A patch rich in aspartate and glutamate, with a few aliphatic side chains among them, poses a mixed problem: a binder has to cover the nonpolar surface without stranding carboxylates away from water. This patch spans strands and loops of a glycoside hydrolase family 13 N-terminal domain-containing protein from Kordia, possibly a single domain of it, and the binder is a nanobody. All structures and binding effects here are predicted by computation, not measured at the bench.

Target sequence: MKQLKIIVATLVLFSIASCVQETHEKSITFKVDMNAIDNAQNVGMKGNFTNPSWQKMIPLTDENNDGIYEVTIRRKTASNAIQFKFVNQNEHYELRDQPNRSLKLEYKPQTITYETIFDVKEATITTK

Starting nanobody: EVQLVESGGGLVQAGGSLRLSCVASGINSDLIYMAWYRQPPGNERDWVATIFRETTVYADSVKGRFTVSRDNAKNTLYLQMNSLEPEDTATYYCWDRFRRIWGQGTLVTVSS

Computed backbone of the complex, before any changes:
Amino acid sequence: MKQLKIIVATLVLFSIASCVQETHEKSITFKVDMNAIDNAQNVGMKGNFTNPSWQKMIPLTDENNDGIYEVTIRRKTASNAIQFKFVNQNEHYELRDQPNRSLKLEYKPQTITYETIFDVKEATITTK
Amino acid sequence: EVQLVESGGGLVQAGGSLRLSCVASGINSDLIYMAWYRQPPGNERDWVATIFRETTVYADSVKGRFTVSRDNAKNTLYLQMNSLEPEDTATYYCWDRFRRIWGQGTLVTVSS
């Protein structure tokens, strides 16, 4: 009967370890072309991955002064997708009355570049 | 390797038209994400127009007067410039967004 307690304790520990979901490193570079926007300022993005979700703006910057705003986000996550939109002037969402952008994520480390034009739903996604 | 070469610039009277060409050479390109910029004398480089897949977008100052197009069989991007004004005087550059390369530029001078 002493072996039964050890077997049960071993099964409980194994079950607890099996419930832990692995996270994987994502490095996602977002690029949005703002050249067609008359008053591009305080450009950013909001999404279901921000904290709080859809409230905190992640700023994008135009270091090259070419009208292309960029940010690289590094996160460990087990999520299989993210939802987001770009914003101008802190609060003005792109793609008015259209679905959020979606980027599928794989269950492995990824380096991704997402490129688009503000208010254009098409995008180019490059993975390494 | 890949080069962009603009041509078609020159001297034109106000109200006239020009067609600029940008030929991609070296490696075949599908010209999916291309742009035109211009640099007026003594000024910063300004965005003119972009073509991204099937979408074209234009600066307000050129809407209705300028048209971007491409011919993938010739690896060529075009800028059709109509109703030219003296303020359109600049060196015009094409830009390949994905390859991050600039052309050498072609000078357009619009006289009154």

Numbering runs sequentially along each chain rather than by an antibody scheme, and edits always refer to the binder. At the start, the binder's framework Tyr37 hydrogen-bonds to target Asn35 and the Asp66 backbone, while its Trp47 rests on target Asn35 and Ala36. All three CDRs add contacts.

## Mutant 1: R97L

Upon R97L, the complex is predicted to form about as readily as with the starting design. In CDR3, Arg97 lies against target Ile68, its charge close to target Lys31. Leucine keeps the nonpolar contact and removes the like-charge pairing, without evident benefit. The starting design remains the running best.

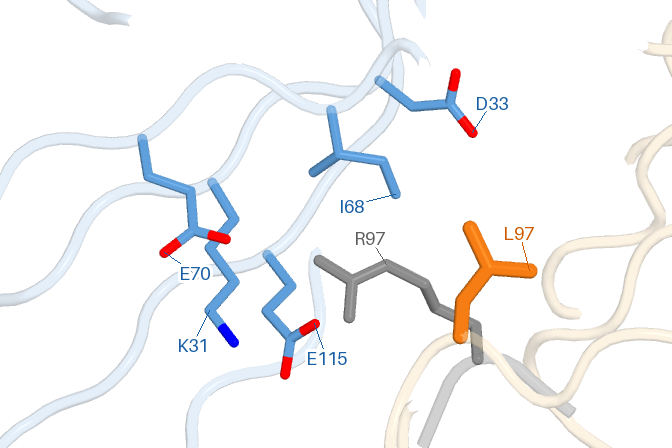
R97L near target Lys31, Ile68 and Glu115, with the old side chain gray, the new one orange and target residues blue. Throughout, dashed lines are the polar contacts of just the one model drawn; the text goes by what most predictions agree on, which may be fewer bonds.

## Mutant 2: F98S

Predicted binding after F98S is on par with the running best, which stays in place. The CDR3 phenylalanine covers target Glu115 and Thr124, whereas serine makes no lasting contact. The binder's Tyr33 now meets Glu115 and its Arg100 forms a salt bridge with target Glu70, which may offset the loss.

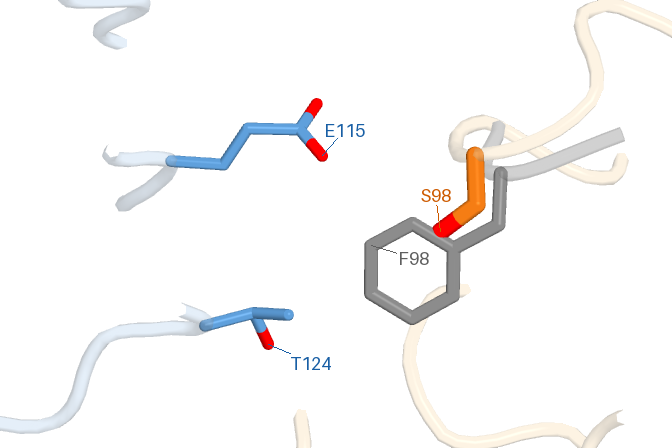
F98S beside target Glu115 and Thr124.

## Mutant 3: T50E/R53P

Incorporating T50E/R53P is expected to reduce affinity, and the pair is dropped. In CDR2, Thr50 grazes target Asp33 and Ile117, and Arg53 hydrogen-bonds to target Thr124. The mutant has no reliable placement on the target. Glutamate could repel Asp33, and proline gives up the hydrogen bond while constraining the loop, so either might be responsible.

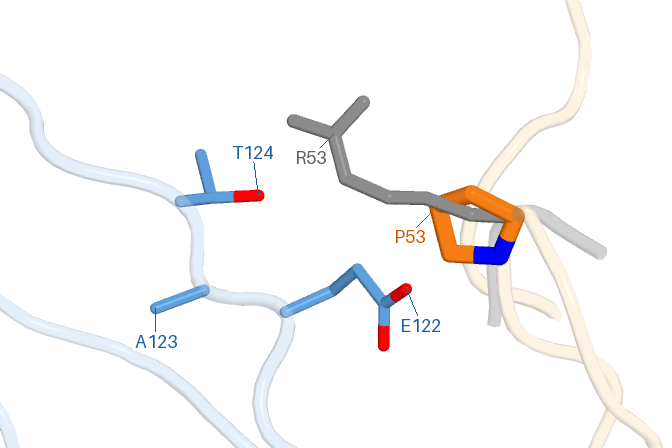
R53P laid onto the earlier pose, near target Glu122, Ala123 and Thr124.

## Mutant 4: Y33D/F52G

With Y33D/F52G, the modelled complex forms less readily, so neither edit is kept. Tyr33 in CDR1 hydrogen-bonds to target Asp33, and Phe52 in CDR2 sits against target Ile117, Glu122 and Ala123. No convincing bound structure emerges for the mutant. It plausibly suffers from setting one carboxylate against another, from losing a large nonpolar ring, or from both.

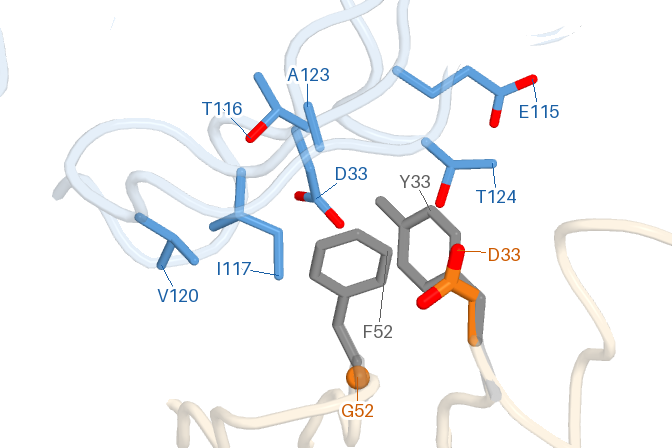
Y33D/F52G laid onto the earlier pose, near target Asp33, Ile117 and Ala123.

## Mutant 5: S29E/R53F

Binding after S29E/R53F is predicted to be better, making this the running best. Position 29 in CDR1 has no persistent target contact with either residue. Phe53 trades arginine's hydrogen bond to target Thr124 for broad contact with target Glu122, Ala123 and Thr124. The binder's Phe52 also reaches target Val120 and its Arg100 pairs with target Glu70, though its Phe98 leaves target Glu115. The new ring is the likelier contributor, but neither edit is tested alone.

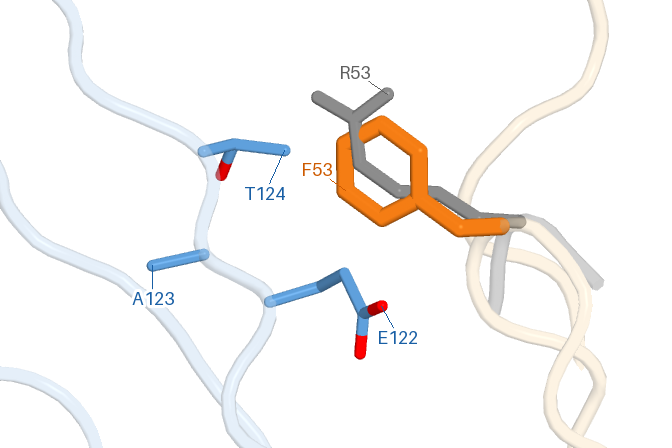
R53F beside target Glu122, Ala123 and Thr124.

## Mutant 6: T50Y/T55I

T50Y/T55I is computed to reduce affinity sharply and is discarded. Thr50 only brushes target Asp33 and Ile117, while Thr55, also in CDR2, touches target Val120. The mutant's binding geometry is uncertain. Isoleucine seems a reasonable partner for valine, so crowding by the large tyrosine is the more natural, though unproven, explanation.

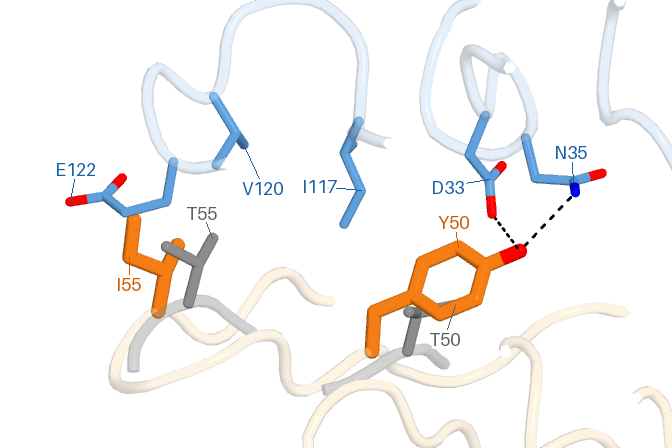
T50Y/T55I near target Asp33, Ile117 and Val120.

## Mutant 7: T55V/V57K

Upon T55V/V57K, the complex is predicted to form more readily, and both CDR2 edits carry forward. Position 55 still touches target Val120, and position 57 target Ala36. The binder's Phe53 loses target Ala123, and its Arg100 loses the bridge to target Glu70, so the contacts do not explain the gain. Valine may suit Val120 by replacing a hydroxyl with a methyl, and lysine may suit the generally acidic surface.

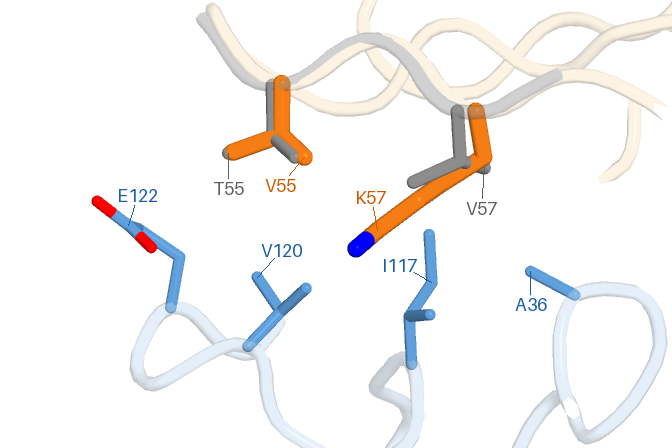
T55V/V57K near target Ala36, Ile117 and Val120.

## Mutant 8: F52Y/F53Y

Modelled binding after F52Y/F53Y is far worse than that of the running best, which stands. Phe52 by now contacts target Thr116, Ile117, Val120, Glu122, Ala123 and Thr124, and Phe53 lies on Glu122 and Thr124. With just two added hydroxyls, the binder cannot be placed with confidence. A hydroxyl needs both room and a partner, and the closely surrounded position 52 may lack the room.

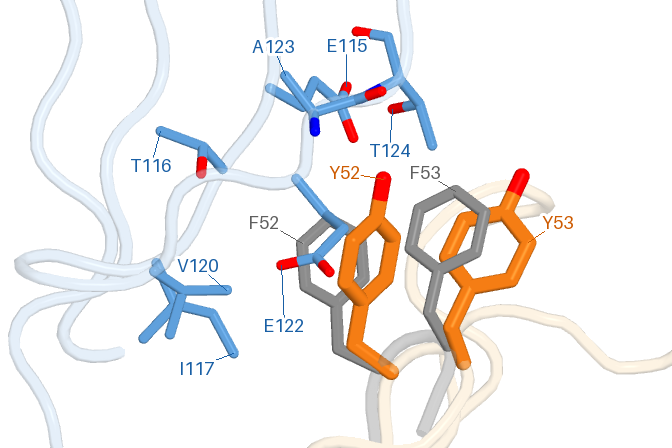
F52Y/F53Y laid onto the earlier pose, near target Ile117, Val120, Glu122 and Thr124.

## Mutant 9: F98N/R100K

Incorporating F98N/R100K is expected to leave affinity about the same, and the pair is not retained. Phe98 here only skims target Thr126, while asparagine hydrogen-bonds to target Thr124. Further along CDR3, lysine loses the salt bridge that Arg100 makes with target Glu115 but stays near the like charge of target Lys31. A gain and a loss may be cancelling.

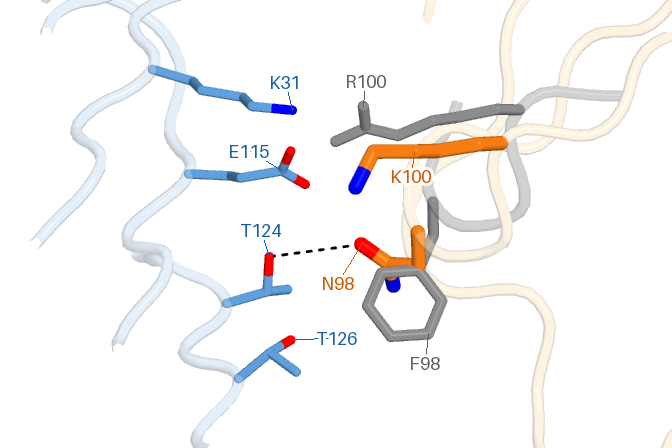
F98N/R100K near target Lys31, Glu115, Thr124 and Thr126.

## Mutant 10: Y33F/V55L

With Y33F/V55L, the predicted complex forms less readily, leaving the running best unchanged. Phe33 leans on target Glu115 and Ile117 but has no hydroxyl to bond with target Asp33. Leu55 touches target Val120 as valine does. The missing hydrogen bond is a plausible cost, although the larger leucine may also fit less well.

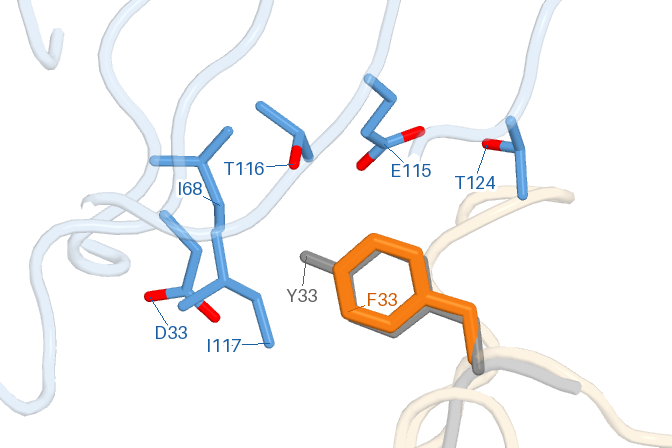
Y33F near target Asp33, Glu115 and Ile117.

## Mutant 11: R97Y/F98W

Binding after R97Y/F98W is computed to be worse than that of the running best, and both edits are dropped. Tyr97 keeps arginine's contact with target Ile68, and Trp98 exchanges a glancing touch on target Thr126 for one on target Glu115. The larger rings gain little contact, but nothing clearly accounts for the decline.

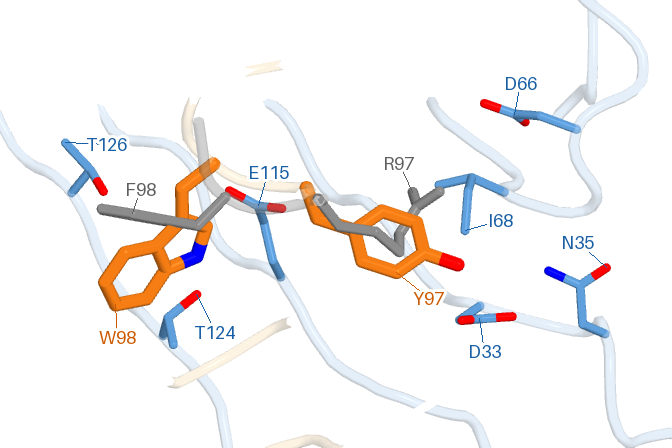
R97Y/F98W near target Ile68, Glu115 and Thr126.

## Mutant 12: F52W/V55M

F52W/V55M is predicted to reduce affinity greatly and is set aside. It enlarges both the ring nestled between target Ile117, Val120 and Ala123 and the neighboring side chain on Val120. No trustworthy arrangement of the complex results. This part of CDR2 may have little spare volume.

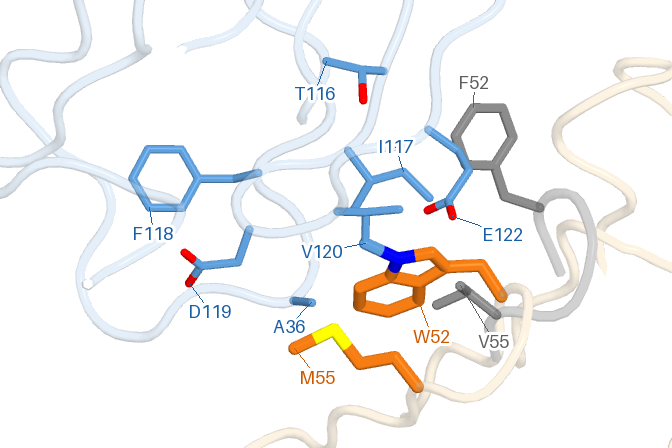
F52W/V55M near target Ile117, Val120 and Glu122.

## Mutant 13: Y33F/R97K

Upon Y33F/R97K, the modelled complex forms less readily, so the running best holds. Phe33 again gives up the hydrogen bond to target Asp33, resting on target Ile117. Lys97 keeps the contact with target Ile68 and adds a salt bridge to Asp33. That bridge apparently does not compensate, perhaps because pairing charges costs them their hydration.

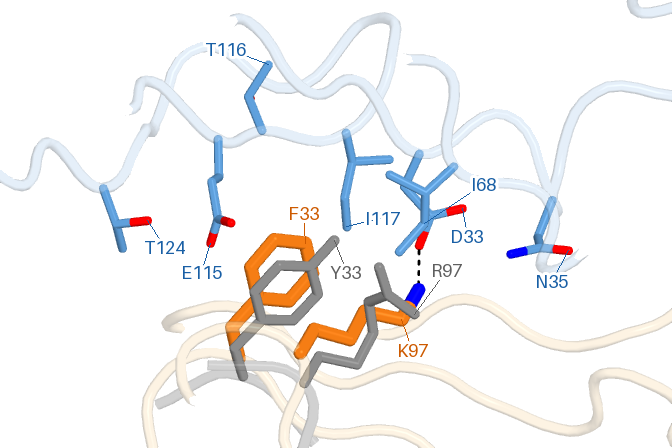
Y33F/R97K near target Asp33, Ile68 and Ile117.

## Mutant 14: Y33F/R97I

Predicted binding after Y33F/R97I is level with the running best, and the pair is not adopted. Phe33 exchanges the bond to target Asp33 for contact with target Thr116 and Ile117, and Ile97 takes arginine's place against target Ile68. This mutant differs from the previous one only at position 97, suggesting that an aliphatic residue suits that spot better than lysine does.

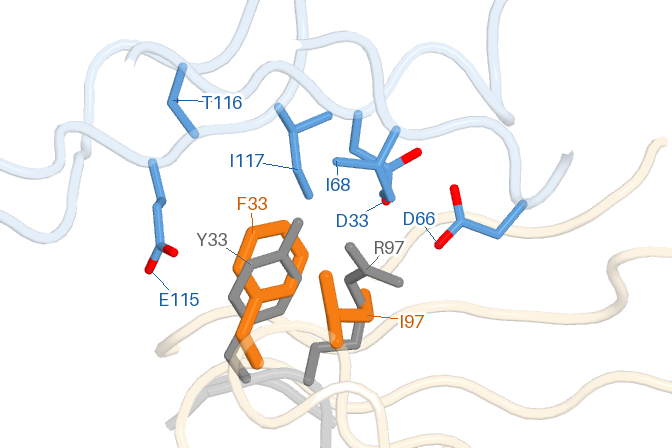
Y33F/R97I near target Asp33, Ile68, Thr116 and Ile117.

## Mutant 15: R97L/R100N

Incorporating R97L/R100N is expected to boost affinity greatly, giving a new running best. Leu97 keeps the contact with target Ile68. Asn100 makes no stable contact, shedding both the salt bridge to target Glu115 and the like-charge pairing with target Lys31. Elsewhere, the binder's Tyr37, Trp95 and Phe98 settle against target Asp66, Ile68 and Thr124 respectively, while its Phe52 leaves Thr124.

Removing both arginines may let CDR3 seat more closely. R97L alone was neutral in the starting design, so the predicted gain could come from R100N, from the combination or from the altered background.

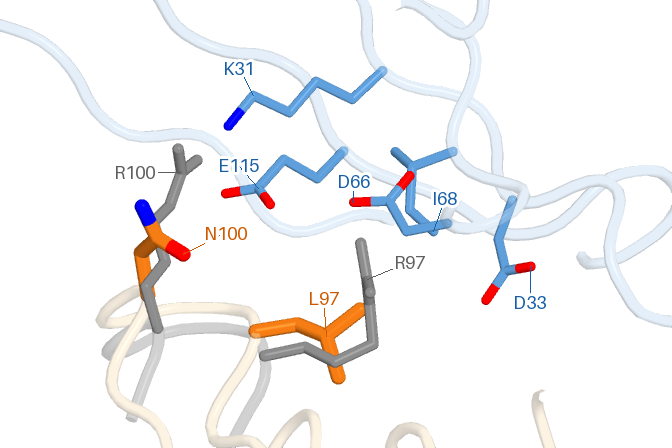
R97L/R100N near target Lys31, Ile68 and Glu115.

## Mutant 16: Y33T/F52Y

With Y33T/F52Y, the complex is predicted to form far less readily, and neither edit is kept. Tyr33 in the running best lightly touches several target residues, including Asp33 and Ile117, whereas threonine holds none. Tyr52 hydrogen-bonds to the target backbone at Glu115 and Thr124 but loses Ala123, and the binder's Phe53 slips off Thr124. The new bonds seem not to repay the lost coverage.

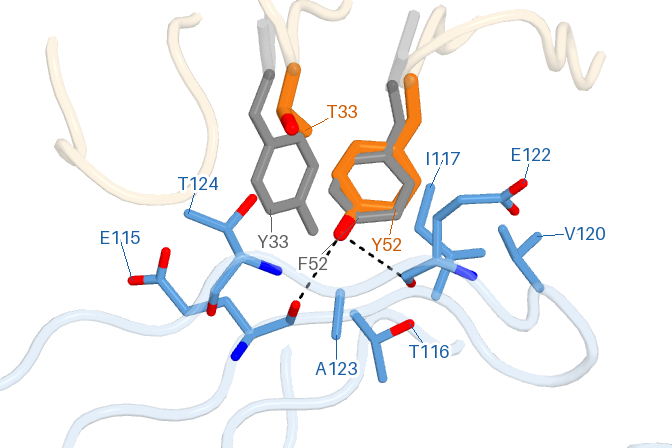
Y33T/F52Y near target Glu115, Ile117, Ala123 and Thr124.

## Mutant 17: F98N

Modelled binding after F98N is better, and this mutant becomes the running best. Phe98 simply rests on target Thr124. Asparagine keeps that contact and hydrogen-bonds to both Thr124 and target Glu115, while the binder's Ile32 meets Thr124 and its Tyr33 meets Glu115 and target Ile117. A compact amide appears to suit this polar spot. The same edit was neutral alongside R100K, so its value probably depends on the rest of CDR3.

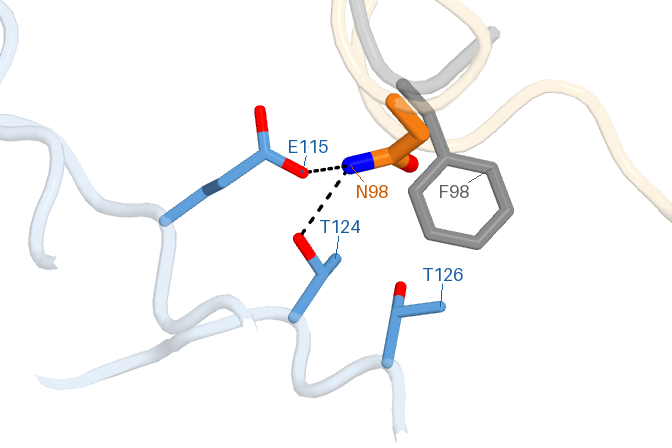
F98N near target Glu115, Thr124 and Thr126.

## Mutant 18: T50I/F52L

T50I/F52L is computed to reduce affinity steeply, and the running best is unchanged. Isoleucine removes the hydroxyl of Thr50, close to target Asp33, and leucine replaces the ring that spans five target residues from Thr116 to Ala123. The mutant finds no well-defined position on the target. Nonpolar character alone seems insufficient here, though the two edits cannot be separated.

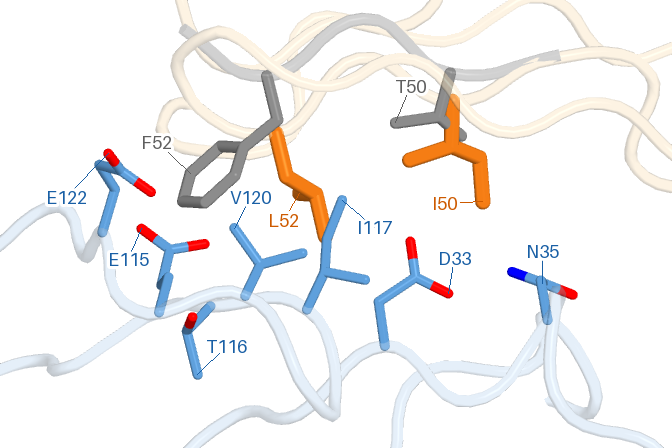
T50I/F52L laid onto the earlier pose, near target Asp33, Ile117 and Val120.

## The resulting design

The overall best is mutant 17, carrying S29E/R53F/T55V/V57K/R97L/F98N/R100N. It is predicted to bind far better than the starting nanobody, with a confidently modelled interface.

Final sequence: EVQLVESGGGLVQAGGSLRLSCVASGINEDLIYMAWYRQPPGNERDWVATIFFEVTKYADSVKGRFTVSRDNAKNTLYLQMNSLEPEDTATYYCWDLNRNIWGQGTLVTVSS

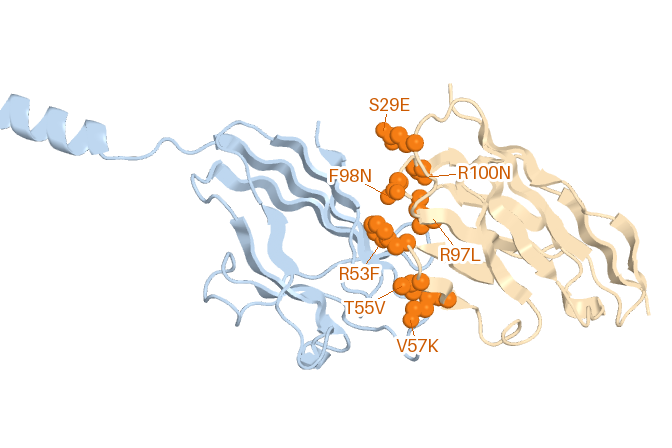
The whole final complex, with the target pale blue, the binder pale orange and side chains that differ from the start as orange spheres.

## What this target wants

The predictions favor a nonpolar CDR2 core: Phe52 against target Ile117, Val120 and their neighbors, Phe53 over target Glu122 to Thr124, and a compact Val55 on Val120. Lys57 fits alongside, against target Ala36 and Ile117. Around this core, they favor Tyr33 bonding to target Asp33, an aliphatic residue at 97 joining Trp95 on target Ile68, and Asn98 bonding to target Glu115 and Thr124, in a CDR3 that is uncharged at 97 and 100. Framework Tyr37 and Trp47, never edited, hold the region around target Asn35.

Replacing Phe52 or Thr50 is best avoided: every such mutant has weaker predicted binding, although each carries a second edit. The predictions also argue against shrinking Tyr33, enlarging Val55 or placing bulkier rings at 97 and 98 together. Despite the acidic surface, they favor close fit and neutral hydrogen bonds over added salt bridges.